Q: A glutamate on one of the target's helices sits among several binder side chains, near a sheet bearing aromatic residues. The target is the plastocyanin-like domain of rat hephaestin: QRKDVDHNFFLLFSVIDENLSWHLDDNIATYCSDPASVDKEDGPFQDSNRMHAINGFVFGNLPELSMCAQKHVAWHLFGMGNEIDVHTAFFHGQTLSIRGHRTDVAHIFPATFVTAEMVPQKSGTWLISCVVNSHLKSGMQAFYKVDSC

The starting design is a 70-residue minibinder: GSFKYPHSKSKYYKEHREFTKLVLKLAEMVHDGDDDKEIRKLMKKIREFPPFEYFYKEVRQLIKLLFKLR

Folding the sequences together gives this model.
């Protein structure tokens, strides 16, 4: 929409919590090696069912986010964090500008919208991650690619 | 006790991914200034997904914020 922006990307940071699923019992029966032994109230089981995703993908499986070096990129960042989850997006390799201020991270609160601007300089494939350790460990990772064009 | 299962194969994970695609499309449409009727049609479709039950307040708040920024 802005004439001075070359690439616009929309990223949703969210929790996929299988414990809330109407399919949980069916999935336990279908996929677990010993369904009868599964305790749905067990903390470790419940933790294993929470994945932190970017655009619905986990562990870097989000398909290509490609852009050209030295072009103006706008990142439109959204949080859906189950009312309390906060995400801190770190774009490895580049700095961000939010509302005219240079920053290294974007903080994303539940149901918020943040636009971060970037002018990527170096070609390569770079990581986007949440720096909240438990979110990173549960899948909140993606890659972006900068081409020299 | 083995409780591992491949969450990426679950129906809920697939439904959540589709839900996410639609929410992102909705955000893009509002950002681009698309017609309000088309935005409302997409909202109706999003409400049919199980994840909406748990995120409807957040989706509605996001839409309100996006409209204010138009």
């Amino acid at each position: 929409q802005r004439k001075d922006v070359d690439h616009n990307f929309f990223l949703l940071f969210s929790v996929i919590d299988e414990n809330l699923s109407w399919h949980l019992d069916d999935n336990i029966a279908t996929y677990c090696s010993d369904p009868a032994s599964v305790d749905k109230e067990d903390g470790p089981f419940q933790d294993s069912n929470r994945m932190h995703a970017i655009n619905g993908f986990v562990f870097g499986n989000l398909p290509e986010l490609s852009m050209c070096a030295q072009k103006h990129v706008a990142w439109h960042l959204f949080g859906m964090g189950n009312e309390i989850d906060v995400h801190t997006a770190f774009f490895h390799g580049q700095t961000l500008s939010i509302r005219g201020h240079r920053t290294d991270v974007a903080h994303i609160f539940p149901a918020t919208f943040v636009t971060a601007e970037m002018v990527p300089q170096k070609s390569g494939t770079w990581l986007i991650s949440c720096v909240v350790n438990s979110h990173l460990k549960s899948g909140m990772q993606a890659f972006y690619k900068v081409d020299s064009c | 006790g083995s409780f591992k299962y491949p969450h990426s194969k679950s129906k809920y994970y697939k439904e959540h991914r589709e839900f996410t695609k639609l929410v992102l499309k909705l955000a893009e449409m509002v950002h681009d200034g698309d017609d309000d009727k088309e935005i409302r049609k997409l909202m109706k479709k999003i409400r049919e997904f199980p994840p909406f039950e748990y995120f409807y307040k957040e989706v509605r708040q996001l839409i309100k914020l996006l409209f204010k920024l138009r």

How do they meet?

A: The binder's opening loop lies near that glutamate, target E18, while its first and third helices cover the sheet. Every structure and outcome here comes from computation, with no affinity measured.

Q: Which way does binding move with Y5Q+S10N+F19I+H31Y?

A: It is predicted to deteriorate. Binder Y5 lies against target L24, N27, Y31, C32 and F45, and binder F19 against target M80; neither replacement holds a steady contact. Losing those rings probably outweighs the new hydrogen bond from binder N10 to target N27. Binder Y31 trades target Q1 for H76.

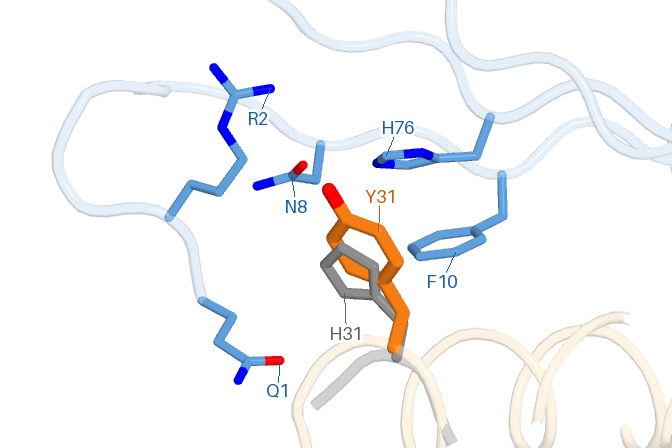
H31Y near target Q1, F10 and H76, with the old side chain gray, the new one orange and target residues blue. In every panel, a dashed line is a polar contact in that particular model; the discussion ignores those that don't recur across predictions.

Q: Where does K11L+Y12W stand against the current lead?

A: About level in the predictions, so the starting design stays. On the first helix, leucine touches target H23 as lysine does. Tryptophan gives up target I16 but reaches L20 and hydrogen-bonds to the D17 backbone, apparently an even trade.

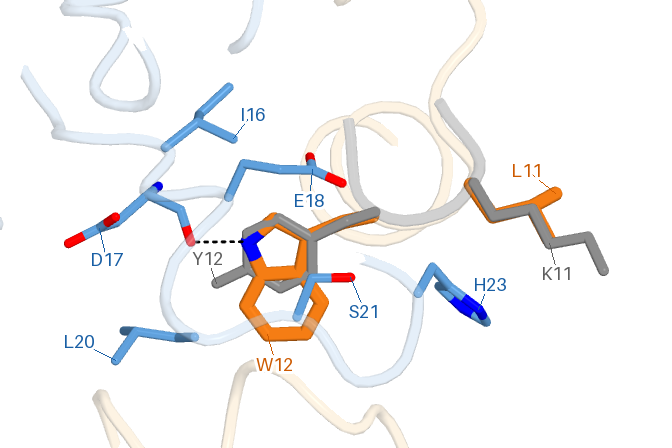
K11L+Y12W beside target I16, D17, L20 and H23.

Q: After P6Q+Y13L+R17F+T20S, is binding more or less avid?

A: Far less, the predictions suggest. Leucine cannot make binder Y13's hydrogen bond to the target G56 backbone, serine only grazes target L12, N55 and G56, and glutamine loses target Y31. Binder F17 still meets target F57. The blame may be shared.

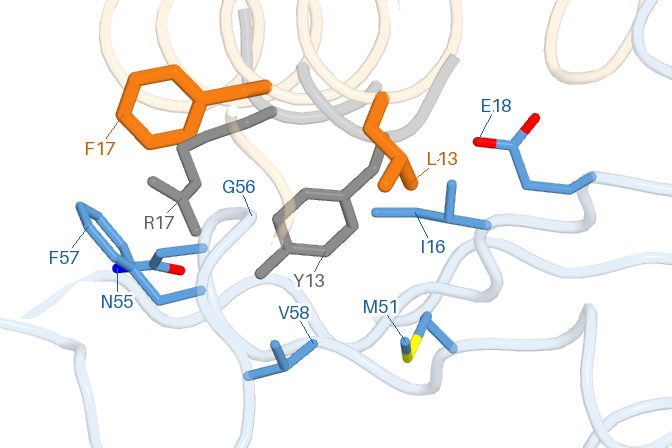
Y13L+R17F near target I16, G56 and F57.

Q: What direction does F3V+S10Y+E28I+Q61T take?

A: Predicted binding declines. In the loop, valine exchanges target V38, P44 and F45 for C32, and tyrosine loses the serine's hydrogen bond to target E18, a plausible cost. Both helix positions keep their partners.

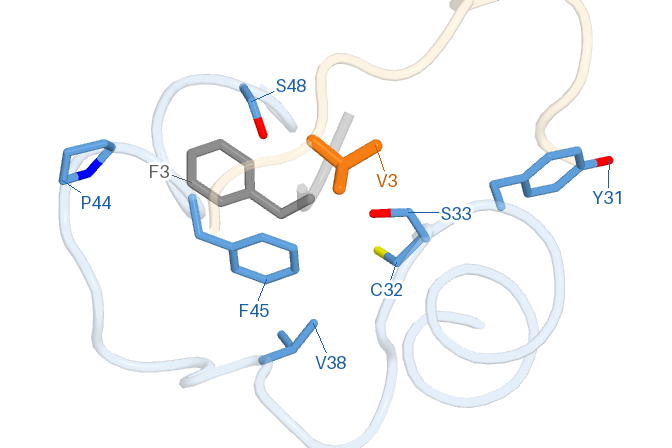
F3V near target C32, V38 and F45.

Q: How does H16Y+F19R compare with the current lead?

A: It is predicted to fall behind. Tyrosine keeps the histidine's contacts and adds a hydrogen bond to target S14, but arginine loses target M80. That methionine's nonpolar side chain probably suits an aromatic neighbour better.

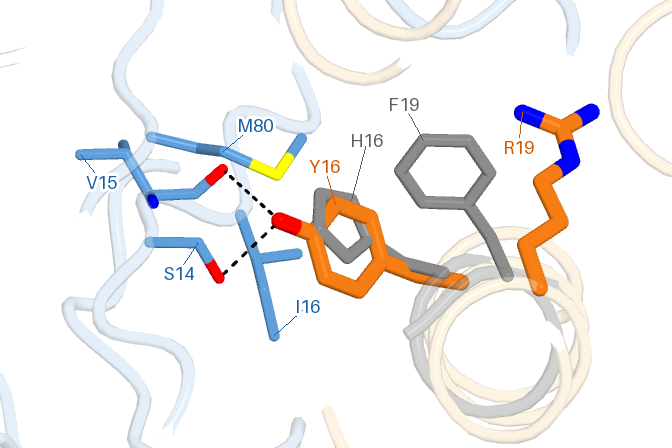
H16Y+F19R near target S14, V15, I16 and M80.

Q: Does F3H+P6M+E15H+L62S bind more or less avidly?

A: Apparently neither; modelled binding is about unchanged, so the current lead stays. The binder shifts position. Its H3 keeps target F45, M6 reaches target E18 and N27, and H15 loses target H23. Binder S62 leaves target F78 for M80 and the G81 backbone. Gains and losses may cancel.

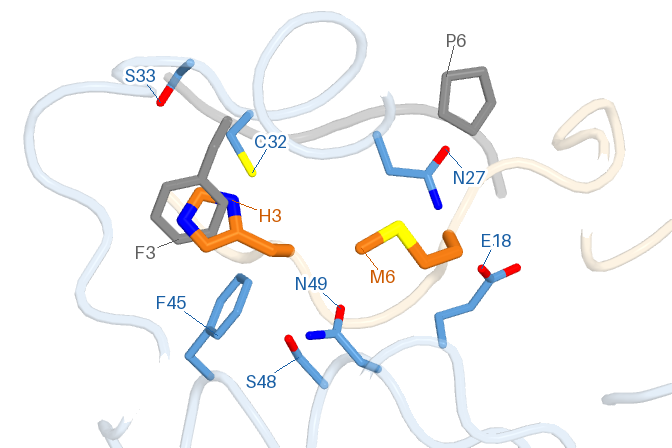
F3H+P6M near target E18, N27 and F45, with the old binder overlaid on the new pose.

Q: Which way does F3G+A27M+E58D+L66A move binding?

A: It is predicted to improve, and this becomes the current lead. Methionine on the first helix reaches both target F78 and F113, rings that binder position 66 gives up. A flexible, nonpolar chain plausibly fits them well. On the third helix, aspartate adds target A111 and a hydrogen bond to the N82 backbone. Glycine makes only faint contact, so binder F3 seems dispensable. No single change can claim the gain.

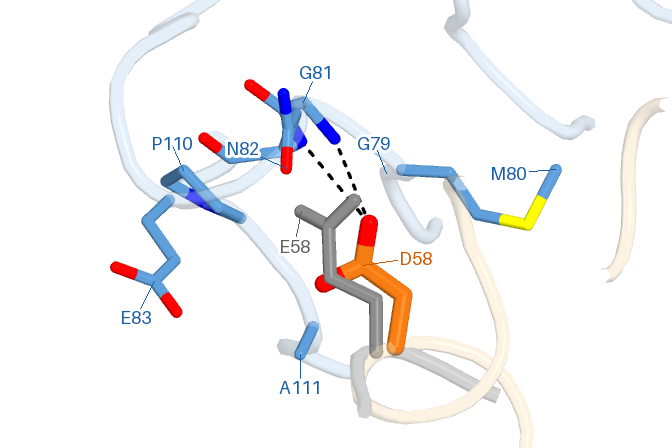
E58D near target M80, G81, N82 and A111.

Q: Where does S2E+E28Q+L62A+L65K stand?

A: Behind the current lead, by prediction. Binder position 2 loses its hydrogen bond to target S37, while binder Q28 still meets target F10. On the third helix, alanine loses target A111 and T112, and lysine loses a faint contact with F113. Thinner coverage may matter, though serine at binder position 62 is tolerated in a shifted pose.

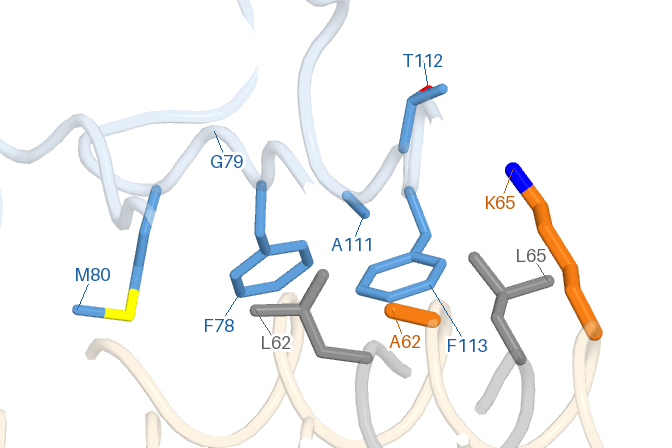
L62A+L65K facing target F78, A111, T112 and F113.

Q: Is P6F+E15N+E28L+F55E more or less avid?

A: Less, according to the predictions. Glutamate removes a ring from beside target M80 and finds no steady partner. Binder F6 swaps target Y31 for E18 and N49, while binder Y5 loses its hydrogen bond to target E18. Either region could be responsible; little changes at the other two positions.

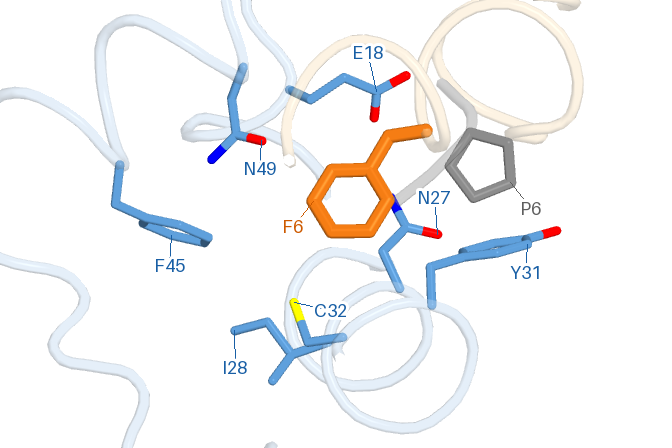
P6F near target E18, Y31 and N49.

Q: What happens to binding with S10T+F55H?

A: It is expected to improve, and both changes join the current lead. Threonine keeps the hydrogen bond to target E18 and adds packing there, though the bond to target N27 goes. Histidine keeps a ring against target M80 and also meets G81. Binder Y5 gains a hydrogen bond to target N27. Both changes seem to refine existing contacts.

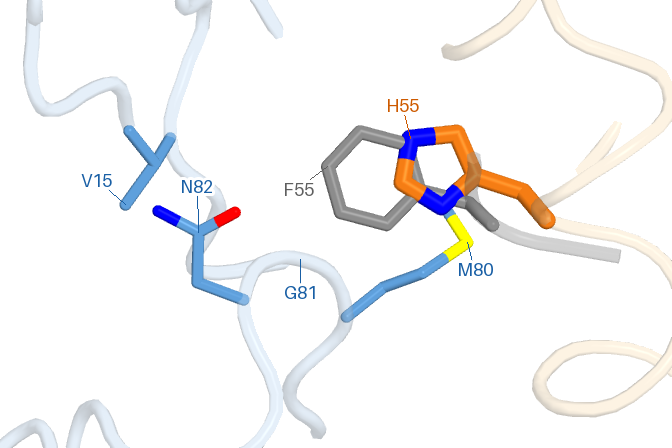
F55H beside target M80 and G81.

Q: Where does Y5N+H7S place against the current lead?

A: Behind it in predicted binding. Binder Y5 hydrogen-bonds to target E18 and N27, and binder H7 to target N49 and the S48 backbone. All those bonds disappear: asparagine moves to target M51 and F59, and serine hardly makes contact. The shorter side chains probably cannot fill this site.

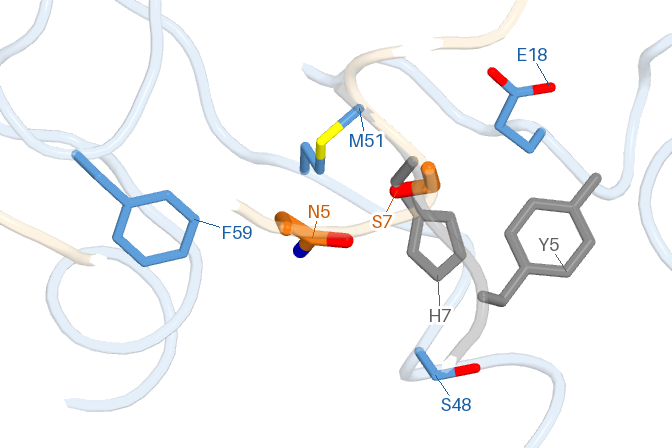
Y5N+H7S near target E18, S48, M51 and F59, with the old binder overlaid on the new pose.

Q: Does Y5N+L65W bind more or less avidly?

A: Much less, the model suggests. The binder shifts, asparagine touches only target V58, and binder H7 loses target N49. Tryptophan loses the leucine's contacts with target T112 and F113, perhaps through excess bulk. Both ends of the interface suffer.

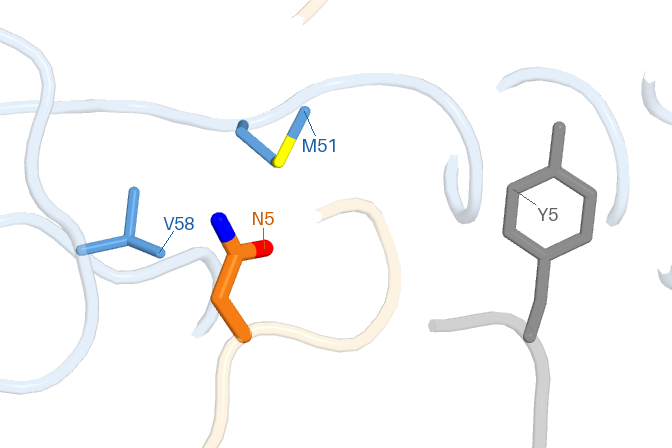
Y5N near target M51 and V58, with the old binder overlaid on the new pose.

Q: Which way does G1Q+H16Y+M27E+D58V go?

A: Predicted binding deteriorates sharply. Glutamate puts a charge against target F10, F78 and F113, which is probably costly, and valine loses target A111. Binder Q1 finds no steady partner. Binder Y16 adds target M80 and a hydrogen bond to the V15 backbone, without rescuing the design.

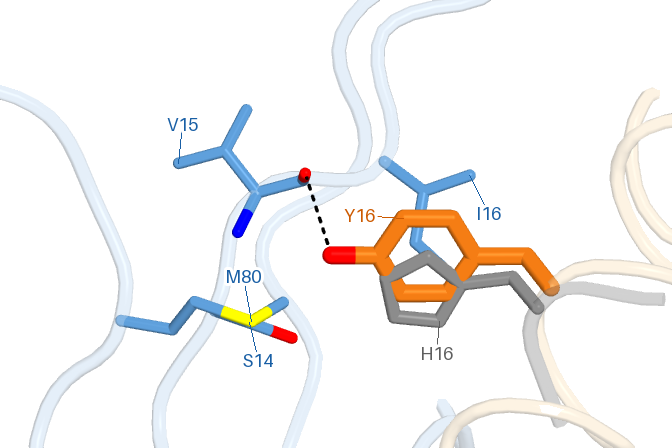
H16Y near target V15, I16 and M80.

Q: How does P6I+L24E stand against the current lead?

A: Far behind, as computed. Binder L24 nestles against target F10, N55 and F78. Glutamate hydrogen-bonds to target N55 but loses F78, and a charge likely suits this nonpolar patch poorly. Isoleucine may contribute too, since it leaves target Y31 and neighbouring binder Y5 and H7 lose hydrogen bonds.

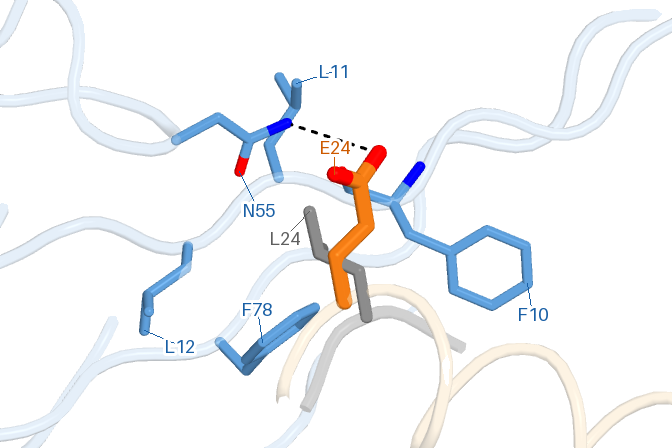
L24E near target F10, N55 and F78.

Q: After Y13F+M27Y+D58H+L69V, is binding more or less avid?

A: Less, in the predictions. Phenylalanine keeps target I16 and V58 but lacks the hydroxyl to bond with the G56 backbone. Histidine loses target A111 and valine loses target F113. Binder Y27 adds target F10 and H76, apparently without compensating.

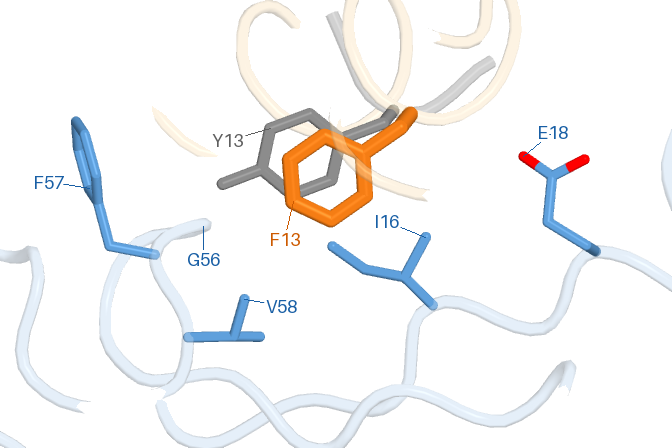
Y13F near target I16, G56 and V58.

Q: What direction does G1R+H16V take?

A: Modelled binding deteriorates. Arginine forms a salt bridge with target D42, and valine still touches target I16. Binder Y5 loses target I28 and its bond to N27, but the changed residues' own contacts do not explain the decline.

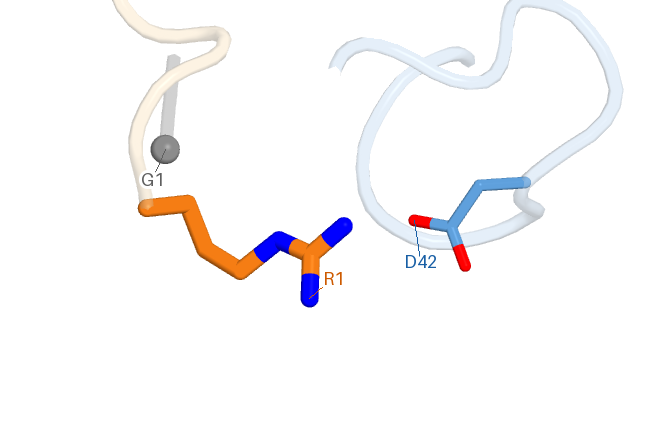
G1R near target D42, with the old binder overlaid on the new pose.

Q: Which design comes out best overall?

A: The one carrying F3G+S10T+A27M+F55H+E58D+L66A, which is predicted to bind better than the start, with a confidently modelled interface: GSGKYPHSKTKYYKEHREFTKLVLKLMEMVHDGDDDKEIRKLMKKIREFPPFEYHYKDVRQLIKLAFKLR

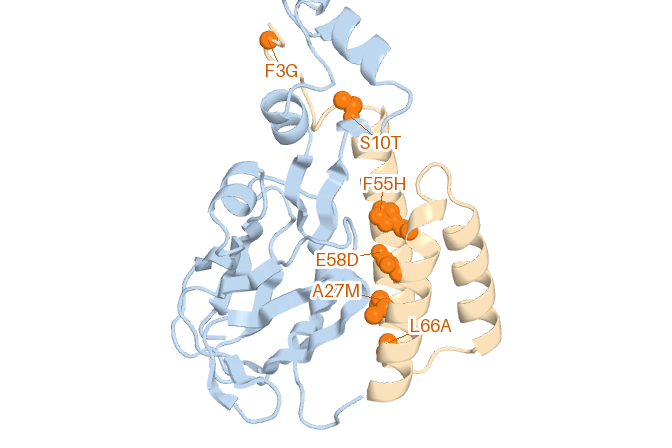
The final complex, with the target pale blue, the binder pale orange and side chains differing from the start as orange spheres.

Q: What does this target want from a binder?

A: Around target E18, N27 and N49, the predictions favor hydrogen-bonding rings at binder Y5 and H7 and a small hydroxyl side chain at T10. Binder Y13 supplies a hydroxyl for the target G56 backbone. Over target F10, F78 and F113, they favor nonpolar chains such as binder L24, M27, L65 and L69. Beside target M80, they favor rings at binder F19 and H55, with the short D58 also reaching target A111.

They disfavor shrinking binder Y5, removing the rings beside target M80, and placing charges against the phenylalanines. An extra hydrogen bond or salt bridge does not guarantee a predicted gain. Since every trial combines changes, each preference remains an inference.